Scientist: The target is a nuclear transport factor 2 family protein from an unclassified Streptomyces. Where does the nanobody sit on it?

Colleague: On a helical face and the neighboring strands. All effects on binding are estimated from modeled structures, and none has been tested experimentally.

Scientist: The target sequence is: MEEPNRSLIGAFWASYATGNLSALRDDVLAADAVWHMPGRHPLSGTYRGTAAICGFLRELGTHDFRAEVLFAGADDRHVVELHDCTSGDGDLAMTWVLVFRIEHGRIAGIRHYPADAHAADTYFRNR

The starting nanobody is: DVQLVESGGGLVQPGGSLRLSCAASESNISDDWMAWYRQGPGEQRELVAVISPDSKPYYADSVKGRFTISRDNAKNMVYLLMSNLRPEDTAVYYCNRLLRRPWGQGTQVTVSS

Modelled complex:
Amino acid sequence: MEEPNRSLIGAFWASYATGNLSALRDDVLAADAVWHMPGRHPLSGTYRGTAAICGFLRELGTHDFRAEVLFAGADDRHVVELHDCTSGDGDLAMTWVLVFRIEHGRIAGIRHYPADAHAADTYFRNR
Amino acid sequence: DVQLVESGGGLVQPGGSLRLSCAASESNISDDWMAWYRQGPGEQRELVAVISPDSKPYYADSVKGRFTISRDNAKNMVYLLMSNLRPEDTAVYYCNRLLRRPWGQGTQVTVSS
Repeated sequence: MEEPNRSLIGAFWASYATGNLSALRDDVLAADAVWHMPGRHPLSGTYRGTAAICGFLRELGTHDFRAEVLFAGADDRHVVELHDCTSGDGDLAMTWVLVFRIEHGRIAGIRHYPADAHAADTYFRNR
Repeated sequence: DVQLVESGGGLVQPGGSLRLSCAASESNISDDWMAWYRQGPGEQRELVAVISPDSKPYYADSVKGRFTISRDNAKNMVYLLMSNLRPEDTAVYYCNRLLRRPWGQGTQVTVSS
């Protein structure tokens, strides 16, 4: 039940971490998936569909974030991960929670919960 | 807590090959997503390959077609076969579960003519 959903999230991270955005589009994300980045900064907003999400992920990737999963939990429709994240330049470091919503074996939605939204706003505004 | 030991590094000429091994103890890794990372001199650590529990591989573009990740779940091992090595592949190579700390000692690969 939760094992297939955790496997899907593994495939998401493996594809993102190796820069394989076509695998994300073709194998992992639902066609109408929604990604929400909160805040008041240039990357904040709601990204609808695989093209918009892949564009967001390419832009996010320019910051070279290093992430470590501290905890993960799942039920039959969600995966929740607590991350320790640091930007490549070291100027943004905090924990983030990501909530993945899963429908029909695909990621249908992702929402970020930054530990310090003000720090995230400041970091991304200066980039 | 899993303990991971990397081995198989060494000095090799450009175009050469090496096979790295990652031996896990204390815990079974057969259900884990496993990864090889590397860190070159003065560089940040980068991910080079990932393998799923059922042996599906993923590669960074910089190594695609030259490196092969594999696993032997019966032996609790992960491997990285590196072919057609280049000087830019010079790095300490680390094995770990995907997106996990702490890091082991790694194994040094040096590609030099």

Numbering is sequential along each chain, with no antibody scheme, and each round alters the template, the best design so far. In CDR2, binder Y58 rests against target A14. Does the Y58P variant hold on more tightly?

Colleague: Seemingly not; its predicted grip loosens greatly. P58 makes no lasting contact, and interactions shift elsewhere. Proline removes the aromatic ring and constrains the backbone, and either could matter.

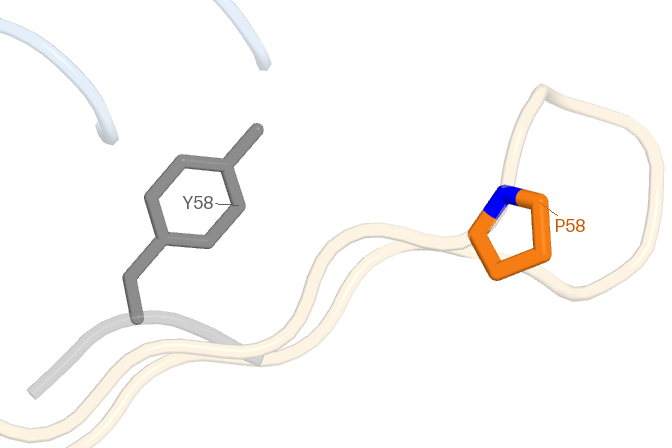
Y58P, with the old binder overlaid on the new pose, shows the old side chain in gray and the new in orange, while target residues, blue in close-ups, are too distant to draw. Each close-up shows one of several predicted models, with close polar atoms joined by dashes; the discussion ignores those that don't recur across predictions.

Scientist: In CDR3, binder L99 touches target W13 and V69 and shares a backbone hydrogen bond with V69. Does binding rise after L99V?

Colleague: No, it is predicted to fall sharply. V99 only grazes target E68 and V69, and the hydrogen bonds to V69 from this position and binder R100 both disappear. Valine, shorter and branched nearer the backbone, probably fits less well.

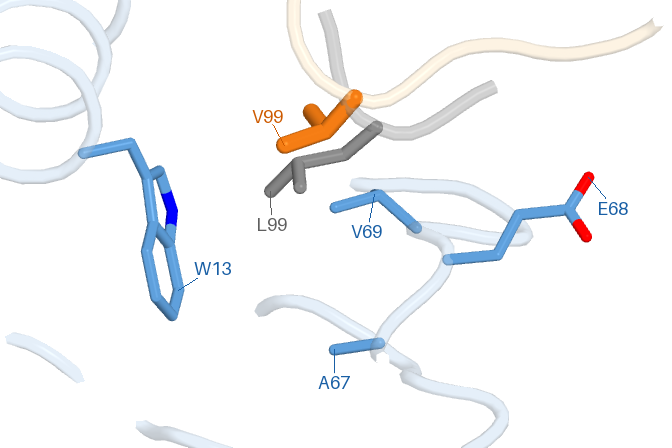
L99V with target W13, A67, E68 and V69.

Scientist: Back at binder Y58, which meets target A14, is the Y58V variant a weaker or stronger partner?

Colleague: Much weaker, by prediction. No reliable pose emerges, so its contacts are unknown. Valine may offer too little surface to replace the ring.

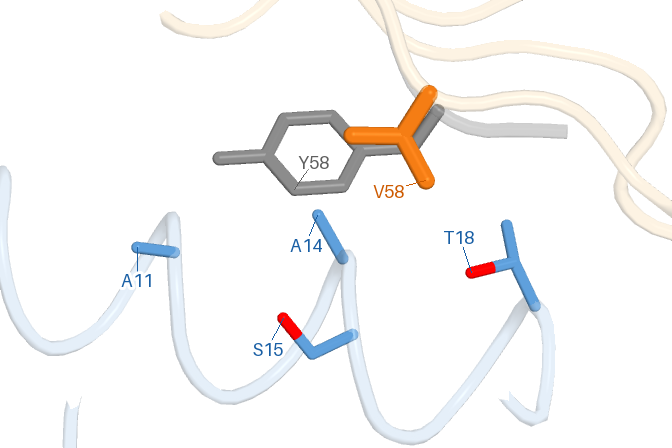
Y58V with target A11, A14, S15 and T18.

Scientist: Assume Y58E replaces that same contact with target A14. Is binding predicted to drop?

Colleague: Yes, it is predicted to drop steeply, again without a trustworthy pose. A charged group is plausibly a poor match for alanine's methyl group.

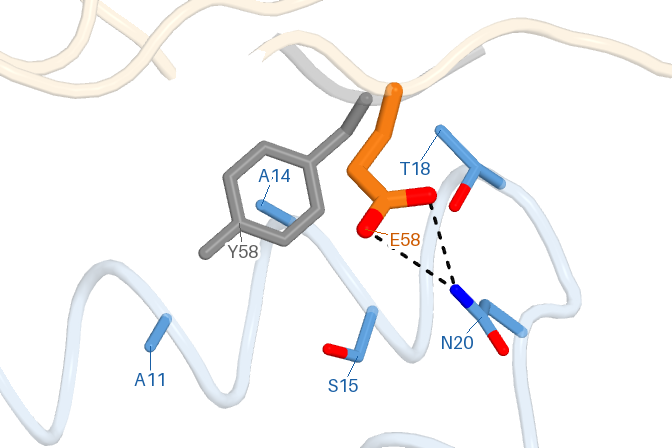
Y58E with target A11, A14, S15, T18 and N20.

Scientist: In CDR1, binder W33 lies across target S7, G10, A11 and A14. Does the W33F variant hold on more tightly?

Colleague: Seemingly yes; predicted binding improves, and this becomes the template. F33 covers the same residues. Binder Q44 gains contact with target R66, while binder R100 loses its hydrogen bond to V69. The small residues of this helix leave a shallow surface that may suit a more compact ring.

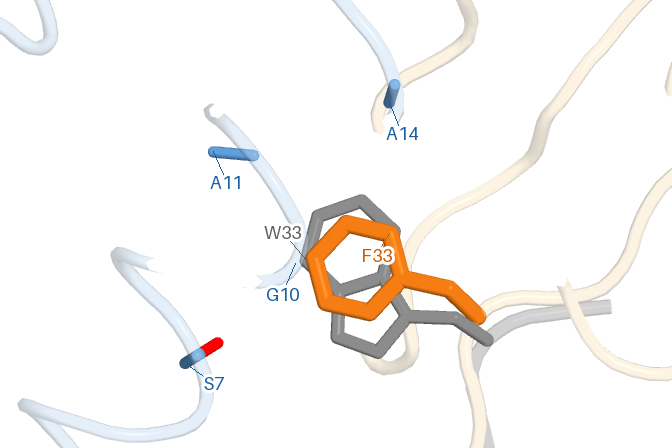
W33F with target S7, G10, A11 and A14.

Scientist: Binder R100, in CDR3, now leans on target V69. Does binding rise after R100H?

Colleague: No, it stays about flat in the prediction, so the template keeps arginine. H100 hardly reaches V69, suggesting that this contact contributes little.

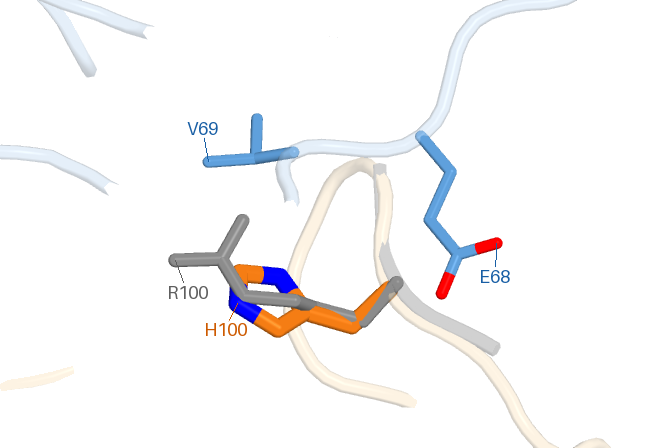
R100H with target E68 and V69.

Scientist: Binder L98, also in CDR3, sits against target W13 and A14. Is the L98N variant a weaker or stronger partner?

Colleague: Far weaker, it appears from the model, and there is no dependable pose to inspect. Asparagine is close to leucine in size, but burying its polar amide against nonpolar neighbors is probably costly.

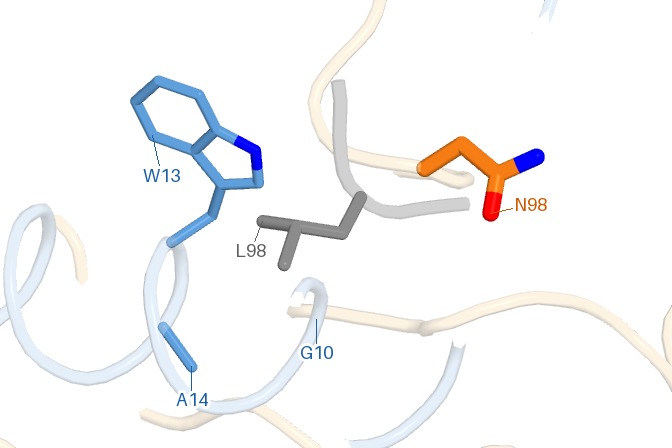
L98N with target G10, W13 and A14.

Scientist: Binder Y59, in CDR2, just brushes target T18. If Y59L is introduced, is binding predicted to drop?

Colleague: No, it is predicted to stay about level, and the template is unchanged. L59 also skims T18, so there seems little to lose here.

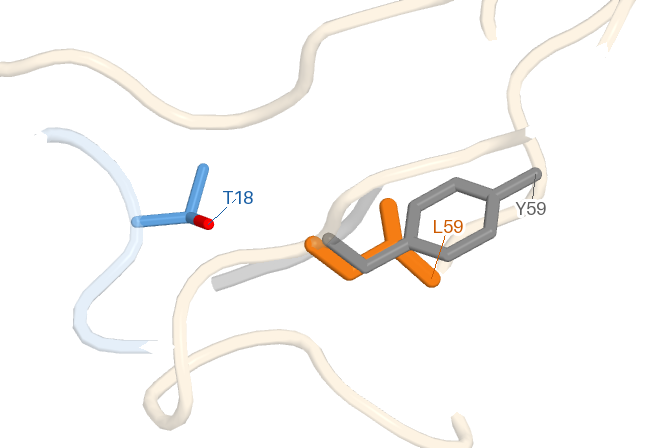
Y59L with target T18.

Scientist: L98W enlarges the binder side chain that meets target W13 and A14. Does that variant hold on more tightly?

Colleague: Seemingly not; its modeled grip loosens greatly. W98 keeps both contacts and reaches target A17, but binder F33 loses A14, and binder Q44 loses its packing and hydrogen bond with target R66. The bulky double ring may push the rest of the interface out of position.

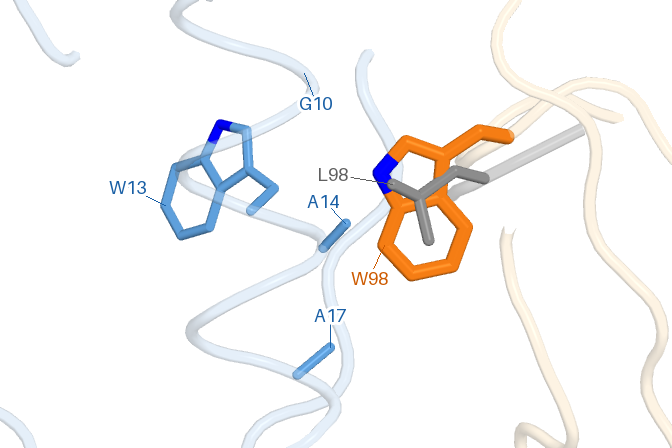
L98W with target G10, W13, A14 and A17.

Scientist: Y59T puts a small polar residue where the binder's tyrosine grazes target T18. Does binding rise?

Colleague: No, predicted binding stays roughly flat, and the template keeps Y59. T59 makes only glancing contact with target T18 and N20, consistent with a position at the rim.

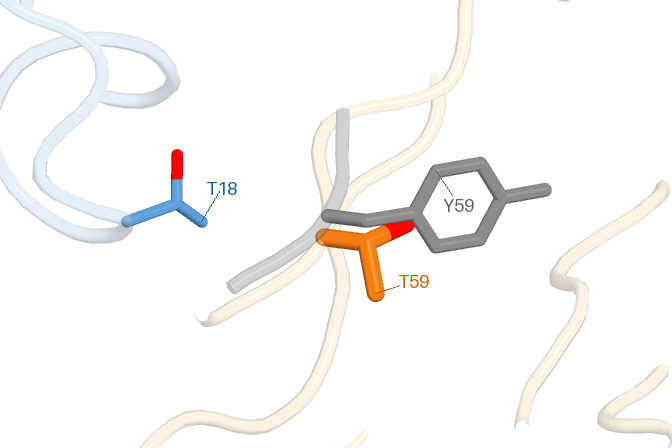
Y59T with target T18.

Scientist: This round repeats L99V on the template carrying F33. Binder L99 still touches target W13 and V69, with its backbone bond to V69. Is the variant a weaker or stronger partner?

Colleague: Much weaker again, by prediction. V99 keeps contact with V69 but loses W13 and the backbone bond. Binder Q44 and R101 also lose packing against target R66 and E68, respectively. Leucine's reach probably lets it bridge helix and strand.

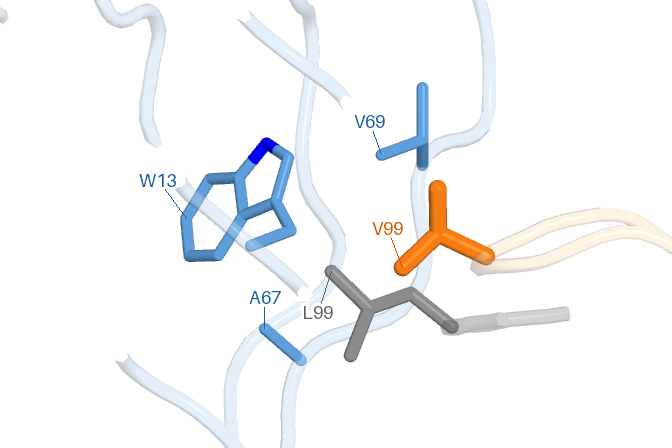
L99V with target W13, A67 and V69.

Scientist: Binder F33 covers target S7, G10, A11 and A14. Suppose F33Y adds a hydroxyl. Is binding predicted to drop?

Colleague: No, it is predicted to stay about level, and F33 remains. Y33 keeps those contacts and adds hydrogen bonds to the backbone of S7 and A11. These may only repay the cost of taking the hydroxyl out of water.

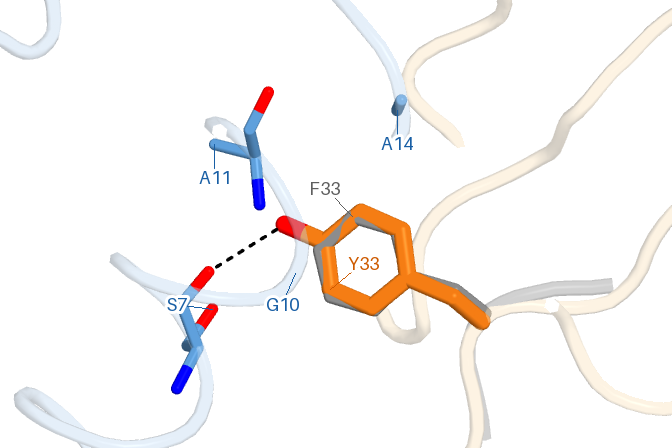
F33Y with target S7, G10, A11 and A14.

Scientist: Y58L swaps the binder ring on target A14 for a flexible nonpolar side chain. Does this variant hold on more tightly?

Colleague: Seemingly not; its computed grip is far looser. L58 touches target A14, T18 and N20, while binder Q44 loses packing against R66. The contacts do not readily explain so large a loss, though a flat ring may fit better.

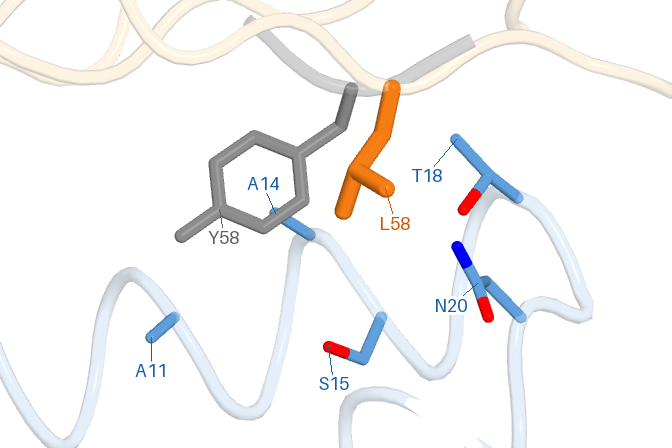
Y58L with target A11, A14, S15, T18 and N20.

Scientist: Does binding rise after Y58A, which trims the side chain on target A14 to a methyl group?

Colleague: No, it is predicted to fall a long way. A58 touches target T18 instead of A14, and binder Q44 loses its hydrogen bond to R66. Alanine probably cannot fill the space tyrosine leaves.

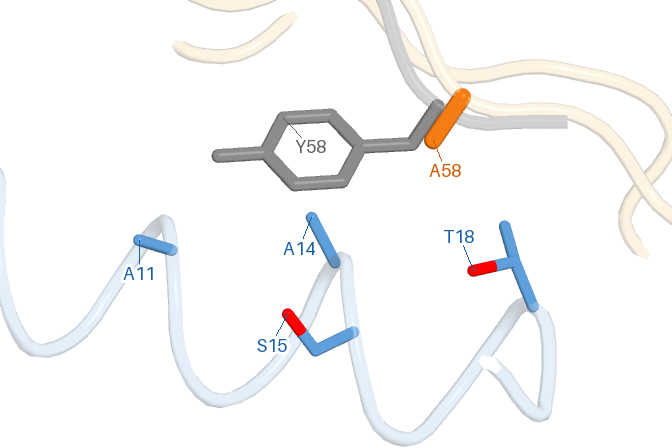
Y58A with target A11, A14, S15 and T18.

Scientist: L98F places a single ring where the binder's leucine meets target W13 and A14. Is that a weaker or stronger partner?

Colleague: Stronger, the prediction suggests, and the substitution joins W33F in the template. F98 keeps W13 and A14 and adds target A17. As with tryptophan, binder F33 loses A14, but here binder Q44 keeps its hold on R66. Phenylalanine seems to add nonpolar surface without unsettling that more distant contact.

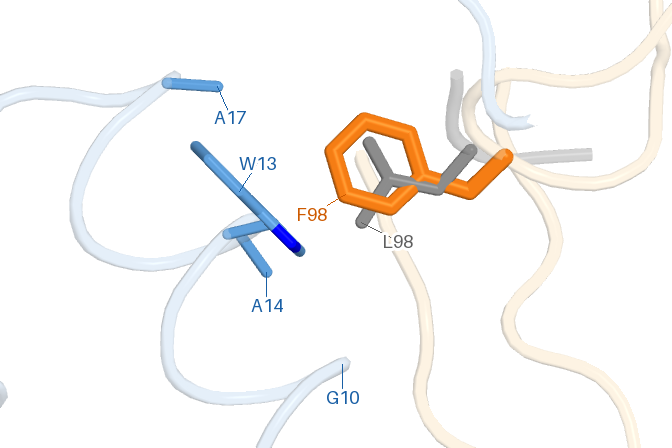
L98F with target G10, W13, A14 and A17.

Scientist: In this template, binder Y58 lies against target A14 and S15. With Y58S, is binding predicted to drop?

Colleague: Yes, it is predicted to drop heavily, so tyrosine stays. S58 touches target T18 instead. A hydroxyl without the ring is apparently not enough.

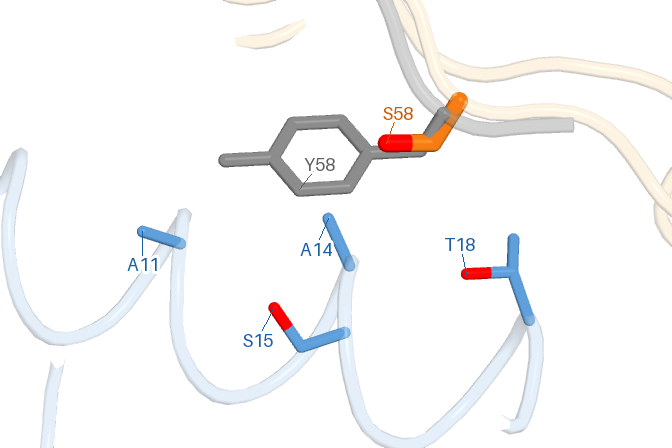
Y58S with target A11, A14, S15 and T18.

Scientist: Which design comes out best overall?

Colleague: W33F+L98F, which is predicted to bind far better than the start and has a confidently modeled interface. Its sequence is: DVQLVESGGGLVQPGGSLRLSCAASESNISDDFMAWYRQGPGEQRELVAVISPDSKPYYADSVKGRFTISRDNAKNMVYLLMSNLRPEDTAVYYCNRFLRRPWGQGTQVTVSS

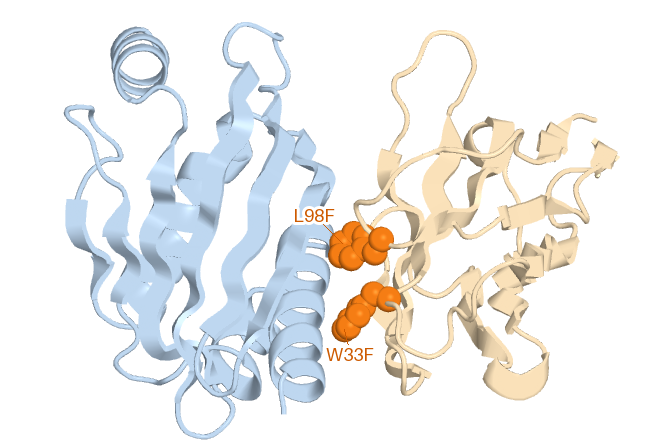
The whole final complex shows the target in pale blue, the binder in pale orange and the W33F+L98F side chains as orange spheres.

Scientist: What does this target want from a binder?

Colleague: The predictions favor single aromatic rings against its alanine-rich helix. At binder position 33, phenylalanine or tyrosine suits target S7, G10 and A11. At 98, phenylalanine suits target W13, A14 and A17. At 58, tyrosine on target A14 and S15 far outdoes every replacement tried, though none of those is aromatic.

They also favor binder L99, which touches target W13 and pairs its backbone with V69. Around this core, binder L47 and V50 meet target A17 and A14, and Q44 hydrogen-bonds to target R66. Binder K56 and R101 form salt bridges with target D27 and E68. No substitution tests those supporting positions directly.

Binder positions 59 and 100 tolerate the changes tried, without gain. The predictions argue against removing the ring at 58, shortening 99 to valine, or putting a polar amide or oversized tryptophan at 98. Fit seems to matter more than added contacts alone.